# Editing an antibody against hemerythrin

The target is hemerythrin from Pseudomonadota.

Target sequence: MSDSQSSAIPEIDIRNLVPVQRHAKIFEMVGSLKPGGAFVFINDHDPKPLHYQLEAEHPKQFSWTYLESGPHAWKIRIGKPAQ

Starting antibody Fv: VH: EVKLHQSGAELVNPGASVKISCKAPGYDFTGDYMEWVKQRPGHGLEWIGEILIPRGTTNYNEKFKDKATFTADTSSNTAYMQLSSLTSDDSAVYYCAKFPFVYWGQGTTVTVSS VL: DIELTQSPSSMYASLGERVTITCKASQDVELIVNWFQQKPGKSPKTLIYHSSYLKDGVPSRFSGSGSGQDYSLIISSLEFEDMGIYYCLQGYESPYTFGGGTKLELK

Here is the predicted structure of the unmutated complex.
Amino acid sequence: MSDSQSSAIPEIDIRNLVPVQRHAKIFEMVGSLKPGGAFVFINDHDPKPLHYQLEAEHPKQFSWTYLESGPHAWKIRIGKPAQ
Amino acid sequence: EVKLHQSGAELVNPGASVKISCKAPGYDFTGDYMEWVKQRPGHGLEWIGEILIPRGTTNYNEKFKDKATFTADTSSNTAYMQLSSLTSDDSAVYYCAKFPFVYWGQGTTVTVSS
Amino acid sequence: DIELTQSPSSMYASLGERVTITCKASQDVELIVNWFQQKPGKSPKTLIYHSSYLKDGVPSRFSGSGSGQDYSLIISSLEFEDMGIYYCLQGYESPYTFGGGTKLELK
């Protein structure tokens, strides 16, 4: 089985970071996204506050997709549309 | 602009059930929450709960847990709320809204005859 | 449940007047507060979300501020089209809850 197609999308597990570091890390990665880019992160609870803030600060600029919805792992893709 | 379209007004008998639909033609809600809200005429707003589309995760306000049931149809990108065992207290306008409450449906009026 | 107390419940104001509507939460809601306007027979219209972010297409005379438990919606110079009922919402903790509303009428 090949996973070469998935190697282009970074995935980070933030469950080991304290809450303030989780927020900072996610918004750092959002700021680094290029058009057409995406990353995935894994959290230990529903990160609705991050979703809320992302939409408020950058309306319509990023996509947010739940890939897993708990109860122990919450996996989200954040993408930036191609130009 | 995103437009949420809800099903039409309902006039129903006490004890019956009603199913309200909410969809946005041309907008993909997959991977996000749809919110449901109740407003009685001349009164405030109450959050009923939400459903994550298409995965089906639901969160209910405890006040409505035995009243409302959320479902979704991923093929039509449509969310549903069923209200059961209707009483006059259920007469209200019901809204859907996309998390985080930026886009709202036009509302569906449910009138329970007494 | 987190209670939101809006003040005032109703008010009259003149065109061009600065209007302030407040929303006090029973606990810290960490800026996760929306403000809505509702006209008779219409669905709510989002003005402000995340305490201070103006939704696209909303006039710049609207602004929001606050932190912790205390939040405000401000209309810097009242226009005739601003009449209606204003609600706050906290989205910090389920169940999400709304304030009781503030009816704004032209004097």

All structures and binding effects here are computed rather than measured, so they may be mistaken.

## HC glycine 31 to aspartate, HC leucine 52 to arginine, LC isoleucine 32 to valine

Computed binding goes down sharply, and we keep the parent sequence. HC and LC mark the antibody's heavy and light chains, each numbered sequentially; unmarked residues are the target's.

In the parent, HC Gly31 hydrogen-bonds backbone to backbone with Tyr66, HC Leu52 rests against that strand residue, and LC Ile32 meets Pro49 and Tyr52 on a helix. The new design cannot be placed reliably. Charges crowding Tyr66 may be responsible, but we cannot separate the edits.

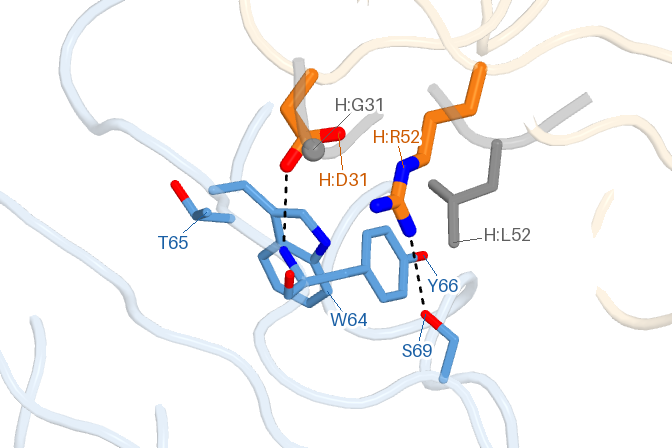
HC glycine 31 to aspartate and HC leucine 52 to arginine near Tyr66, with old side chains gray, new ones orange and target residues blue. Only one of the repeated predictions is pictured each time, with dashes for its possible hydrogen bonds; the text follows the consensus of the predictions, so the two can differ.

## HC proline 100 to arginine, LC asparagine 34 to tyrosine

This pair is predicted to destabilize the complex severely and is dropped. HC Pro100, in CDR-H3, lies against Tyr52 and Glu55, while LC Asn34 hydrogen-bonds to Tyr52. With no dependable pose afterward, we can only suspect that the larger replacements leave Tyr52 too little room.

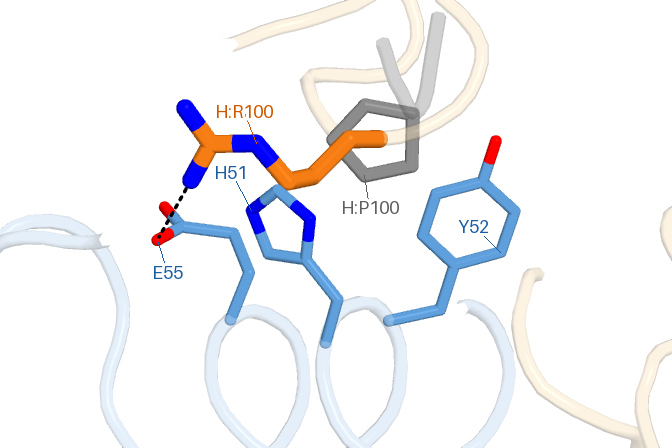
HC proline 100 to arginine beside His51, Tyr52 and Glu55.

## HC aspartate 32 to glutamate

Predicted binding is essentially unchanged, so the parent sequence stays. This CDR-H1 residue grazes His51 before the edit and Trp64 after it, suggesting a peripheral role. A new salt bridge between HC Glu1 and Lys60 brings no evident benefit.

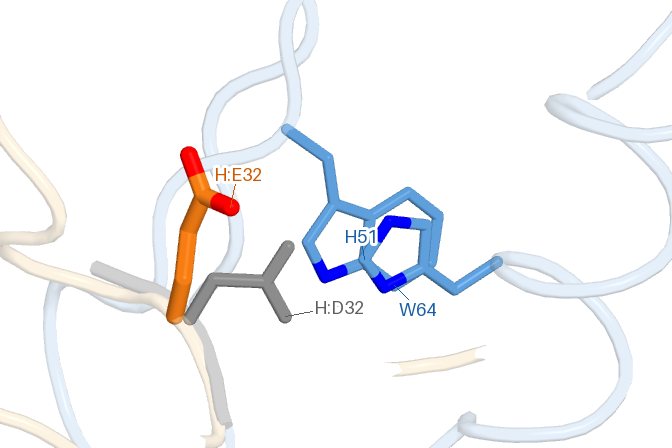
HC aspartate 32 to glutamate near His51 and Trp64.

## HC proline 100 to phenylalanine, LC isoleucine 32 to methionine, LC glycine 91 to valine

Here we get a predicted gain, and this design becomes the parent sequence. HC Phe100 gives up proline's contact with Glu55 but spreads across Lys48, His51 and Tyr52. LC Val91, in CDR-L3, reaches Tyr52 where glycine made no lasting contact, and LC Met32 retains Pro49 and Tyr52.

Meanwhile HC Phe99 loses Lys48 and His51, and HC Tyr33 loses Tyr66. A fuller hydrophobic enclosure of Tyr52 plausibly outweighs that, though the credit belongs to the set.

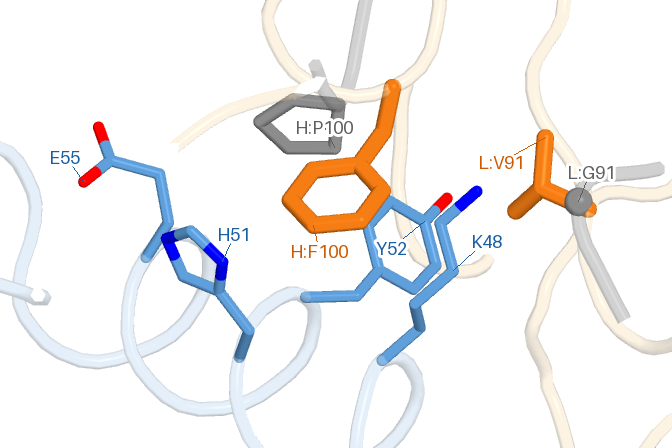
HC proline 100 to phenylalanine and LC glycine 91 to valine around Lys48, His51, Tyr52 and Glu55.

## LC asparagine 34 to histidine

The result is a large predicted loss, and asparagine stays. Its hydrogen bond to Tyr52 disappears, and histidine finds no stable partner on the target. Histidine can also hydrogen-bond, so the bulk and geometry of its ring are likelier problems than polarity.

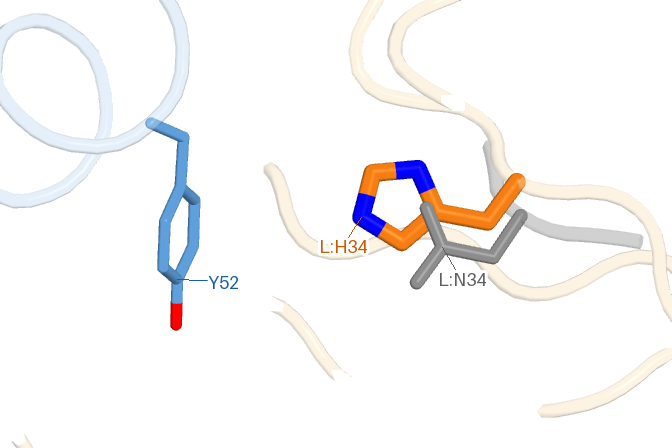
LC asparagine 34 to histidine beside Tyr52.

## LC tyrosine 53 to tryptophan, LC valine 91 to phenylalanine

Predicted binding is greatly reduced, and neither edit is kept. In CDR-L2, LC Tyr53 covers Ala56 and Glu57; tryptophan instead meets Gln53, which LC His50 loses. LC Phe91 fails to hold valine's contact with Tyr52. The larger rings seem to disturb the fit along the helix.

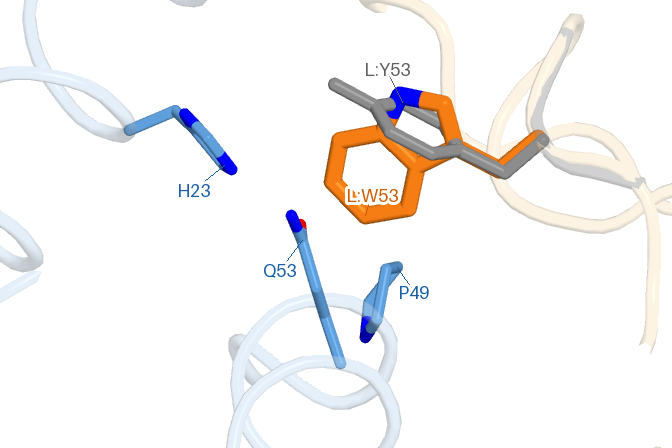
LC tyrosine 53 to tryptophan near His23, Pro49 and Gln53, with the old binder overlaid on the new pose.

## LC valine 33 to isoleucine, LC valine 91 to tyrosine

Computed binding goes down steeply, leaving the parent sequence in place. Neither new residue stays in touch with Tyr52, which LC Val33 brushed and LC Val91 packed against. Tyr52 also loses LC Met32 and its hydrogen bond with LC Asn34, meeting HC Phe99 and HC Val102 instead. Farther away, HC Arg55 loses its hydrogen bond to Ser69. An oversized ring at LC 91 could explain this rearrangement, but it is not tested alone.

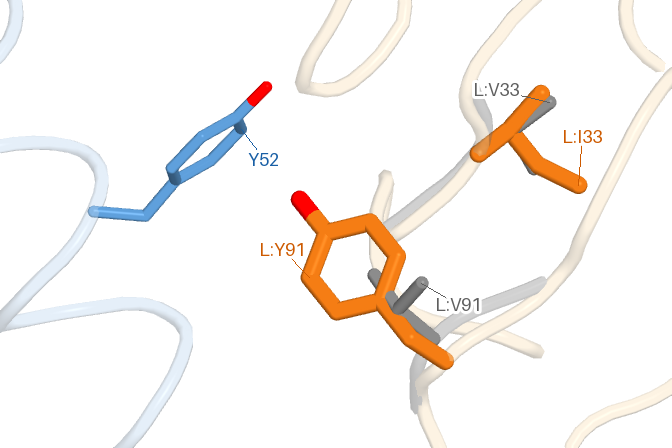
LC valine 91 to tyrosine and LC valine 33 to isoleucine near Tyr52, with the old binder overlaid on the new pose.

## HC arginine 55 to phenylalanine, LC tyrosine 49 to aspartate

Together these are predicted to stabilize the complex, and both enter the parent sequence. In CDR-H2, HC Arg55 touches Tyr66 and hydrogen-bonds to Ser69 and the Leu67 backbone. Phenylalanine trades those bonds for packing along Tyr66, Leu67, Glu68 and Ser69. The framework residue LC Asp49 keeps tyrosine's contacts with Tyr52 and Ala56.

Elsewhere, HC Gly31 and HC Tyr33 regain Tyr66 and LC Asn34 packs against Tyr52, while HC Glu35 loses a salt bridge to Lys48. A flat ring may suit this strand better than a flexible charge, although either edit could be contributing.

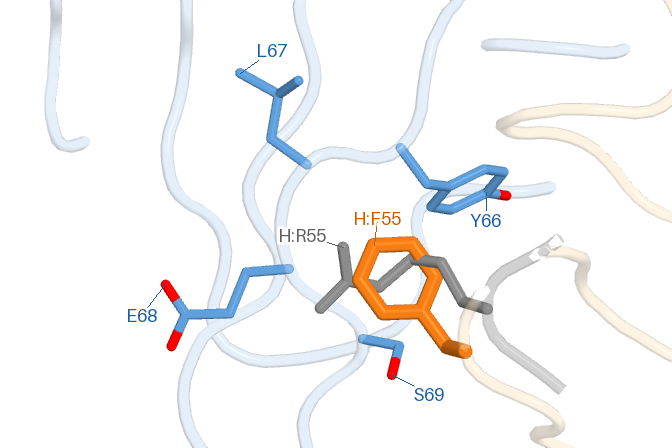
HC arginine 55 to phenylalanine along Tyr66, Leu67, Glu68 and Ser69.

## LC valine 33 to proline

Predicted binding is reduced, so we retain valine. Both residues make a backbone hydrogen bond to Tyr52, and the contacts do not account for the difference. Proline may strain CDR-L1.

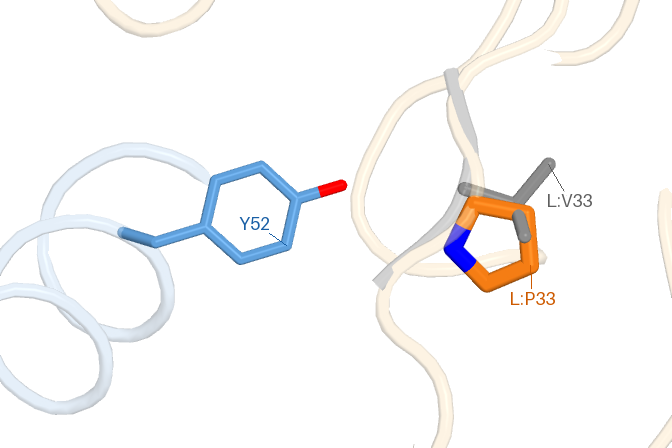
LC valine 33 to proline beside Tyr52.

## HC tyrosine 33 to glutamine, LC valine 33 to isoleucine

This pair gives a predicted loss and is set aside. HC Gln33 preserves the hydrogen bond to Asp46 and the packing on Lys48, but misses Tyr66, which also loses its backbone bond with HC Gly31. LC Ile33 only skims Tyr52, without valine's backbone bond. HC Leu52 picks up Trp74, apparently too little to compensate.

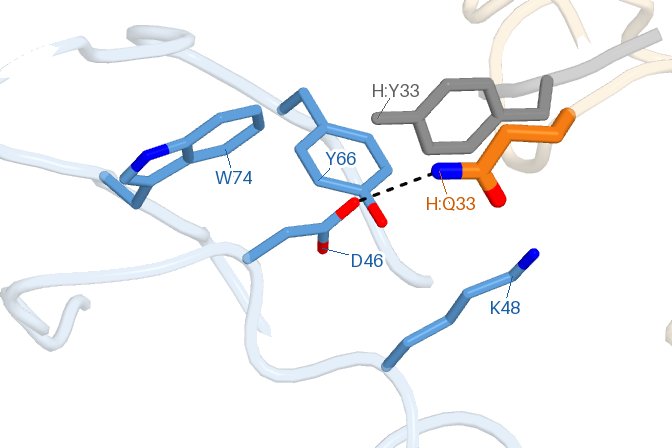
HC tyrosine 33 to glutamine among Asp46, Lys48, Tyr66 and Trp74.

## HC phenylalanine 100 to leucine, LC aspartate 49 to tryptophan

Computed binding holds about level, and the parent sequence stands. HC Leu100 keeps Tyr52 and exchanges His51 for Lys48, while LC Trp49 adds Glu55 to aspartate's contacts. HC Phe99 meets His51 and Tyr52, and the HC Glu35 salt bridge returns. However, HC Gly31 and HC Tyr33 release Tyr66, and LC Asn34 packs less closely with Tyr52. These shifts may simply cancel.

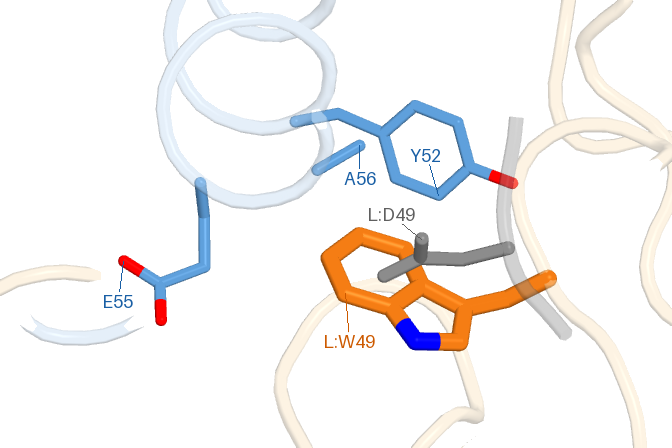
LC aspartate 49 to tryptophan beside Tyr52, Glu55 and Ala56.

## HC glutamate 50 to proline, HC phenylalanine 100 to lysine, LC valine 91 to alanine

A large predicted loss follows, and we discard all three edits. They remove the HC Glu50 salt bridge to Lys48, put a positive charge where a ring covered His51 and Tyr52, and shorten another neighbor of Tyr52. Any of these might hurt, but the pose is too uncertain to tell.

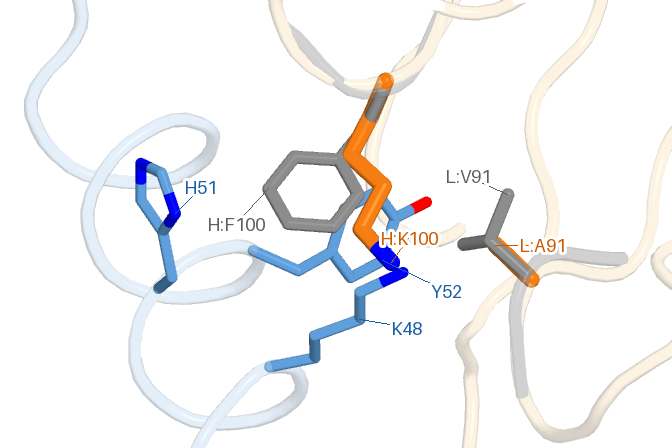
HC phenylalanine 100 to lysine and LC valine 91 to alanine near Lys48, His51 and Tyr52, with the variant overlaid on the earlier pose.

## HC phenylalanine 99 to leucine

Predicted binding is improved, and leucine joins the parent sequence. HC Phe99 has no consistent target contact in the outgoing parent, whereas leucine settles against His51 and Glu55. This edit stands alone, so it earns the credit. The smaller side chain probably fits more easily next to HC Phe100.

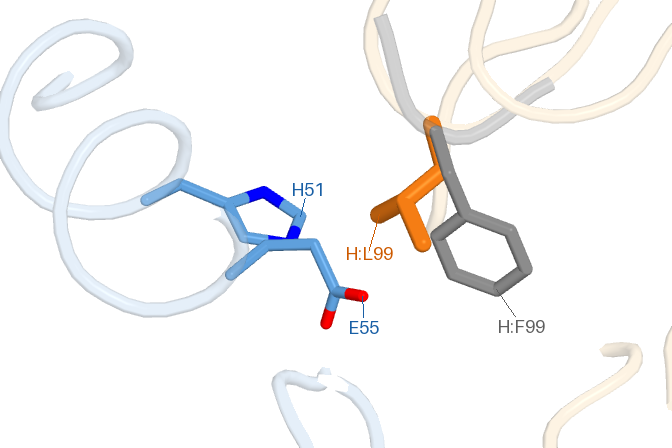
HC phenylalanine 99 to leucine beside His51 and Glu55.

## HC phenylalanine 100 to tyrosine

There is no clear change in computed binding, so phenylalanine remains. Tyrosine keeps the packing on Lys48, His51 and Tyr52 and adds a hydrogen bond to His51; HC Asp32 also gains His51 and Tyr66. The new bond may only repay the cost of stripping water from the hydroxyl.

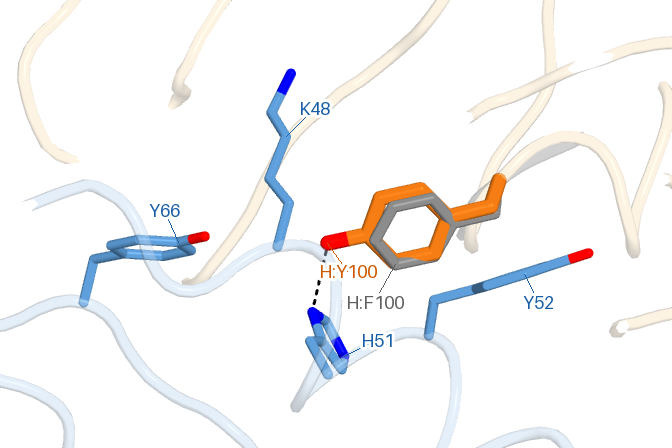
HC phenylalanine 100 to tyrosine among Lys48, His51, Tyr52 and Tyr66.

## HC phenylalanine 100 to leucine

On its own, this edit is predicted to destabilize the complex, and we leave it out. Leucine holds Lys48 and Tyr52 but loses His51. The LC Val33 backbone bond to Tyr52 also goes, though HC Glu35 regains Lys48. A ring seems to span this site better. In the earlier, neutral design with HC Leu100, LC Trp49 or HC Phe99 may have compensated.

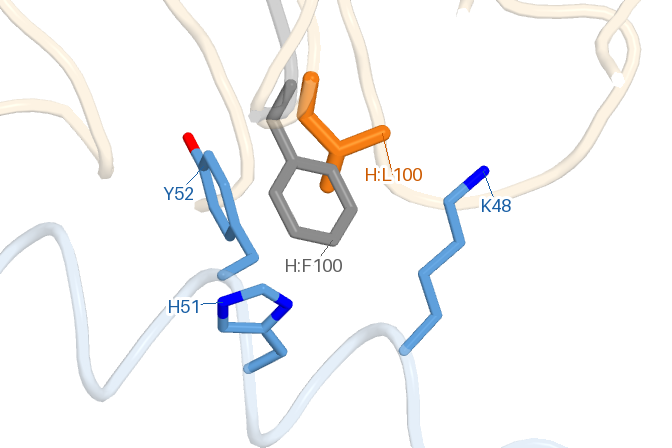
HC phenylalanine 100 to leucine beside Lys48, His51 and Tyr52.

## HC phenylalanine 100 to leucine, LC methionine 32 to valine, LC valine 91 to alanine

Computed binding goes down a long way, and the parent sequence is retained. HC Leu100 again misses His51, LC Val32 keeps Tyr52 but loses Pro49, and LC Ala91 falls short of Tyr52. The HC Glu35 salt bridge reappears without rescuing the design. Since the drop exceeds that for leucine alone, the shortened LC side chains likely add to it.

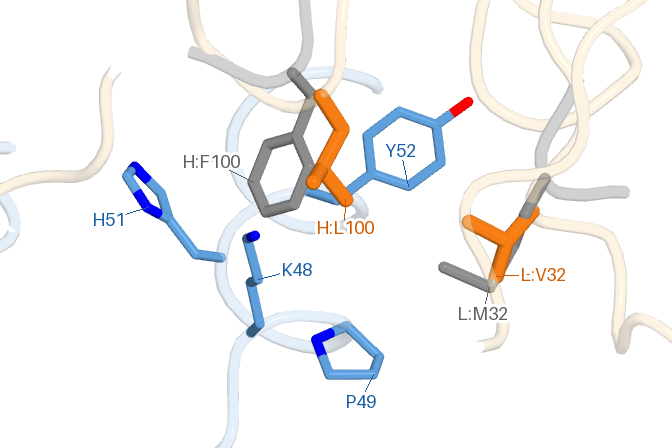
HC phenylalanine 100 to leucine and LC methionine 32 to valine around Lys48, Pro49, His51 and Tyr52.

## HC glutamate 50 to arginine, LC asparagine 34 to glutamate, LC tyrosine 53 to serine

Predicted binding is heavily reduced, and none of these is carried forward. HC Arg50 replaces the salt bridge to Lys48 with a like charge that hardly reaches it. LC Ser53 loses Glu57 and only brushes Ala56, while LC Glu34 preserves asparagine's contacts with Tyr52. HC Tyr33 also loses Lys48 and LC Met32 loses Pro49, although LC Tyr92 gains a backbone bond to Lys48. Charge reversal and lost packing are both reasonable suspects.

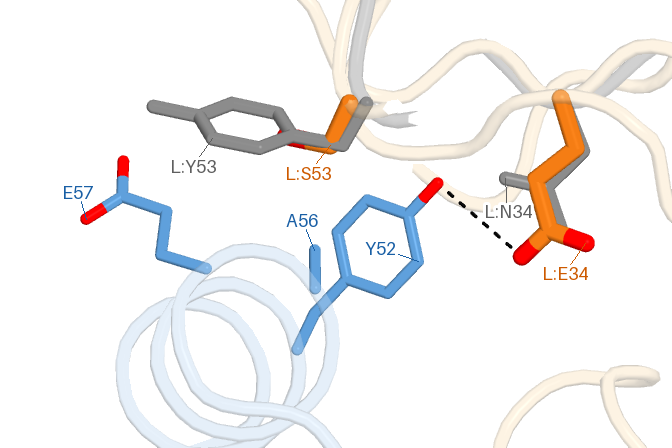
LC asparagine 34 to glutamate and LC tyrosine 53 to serine near Tyr52, Ala56 and Glu57.

## What the predictions favor

The best design carries HC Phe55, HC Leu99, HC Phe100, LC Met32, LC Asp49 and LC Val91. Its predicted binding is greatly improved over the start, with a confidently modelled interface.

Final sequence: VH: EVKLHQSGAELVNPGASVKISCKAPGYDFTGDYMEWVKQRPGHGLEWIGEILIPFGTTNYNEKFKDKATFTADTSSNTAYMQLSSLTSDDSAVYYCAKLFFVYWGQGTTVTVSS VL: DIELTQSPSSMYASLGERVTITCKASQDVELMVNWFQQKPGKSPKTLIDHSSYLKDGVPSRFSGSGSGQDYSLIISSLEFEDMGIYYCLQVYESPYTFGGGTKLELK

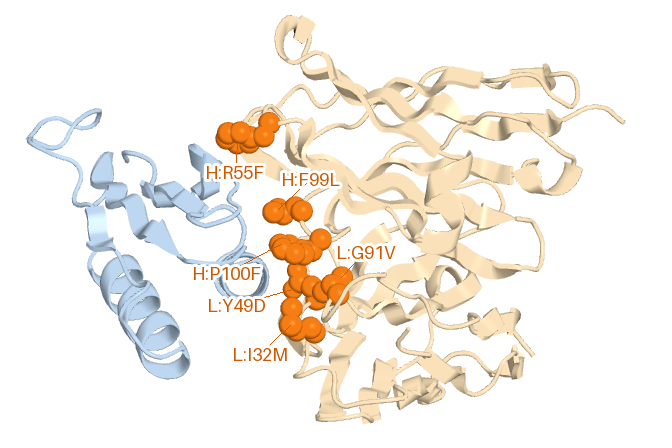
The final complex, with the target pale blue, the binder pale orange and side chains that differ from the start as orange spheres.

Around Tyr52, the predictions favor a snug, mostly hydrophobic enclosure: phenylalanine or tyrosine at HC 100, leucine at HC 99 toward His51 and Glu55, methionine at LC 32 and valine at LC 91. LC Asn34 and the LC Val33 backbone supply hydrogen bonds. Farther along the helix, LC His50 and LC Tyr53 cover Gln53, Ala56 and Glu57, while LC 49 appears more tolerant.

At Lys48, they favor keeping the acidic HC Glu50 and the hydrogen bond from LC Tyr96. HC Tyr33 links Asp46 and Lys48 to Tyr66. Along that strand, the preferred design uses the HC Gly31 backbone, hydrophobic HC Leu52 and HC Phe55, and a hydrogen bond from HC Thr57 to Ser69.

They disfavor histidine at LC 34 and proline at LC 33. On the weaker evidence of combined edits, they also argue against rings or alanine at LC 91, positive charges at HC 100, and giving up the acid that faces Lys48.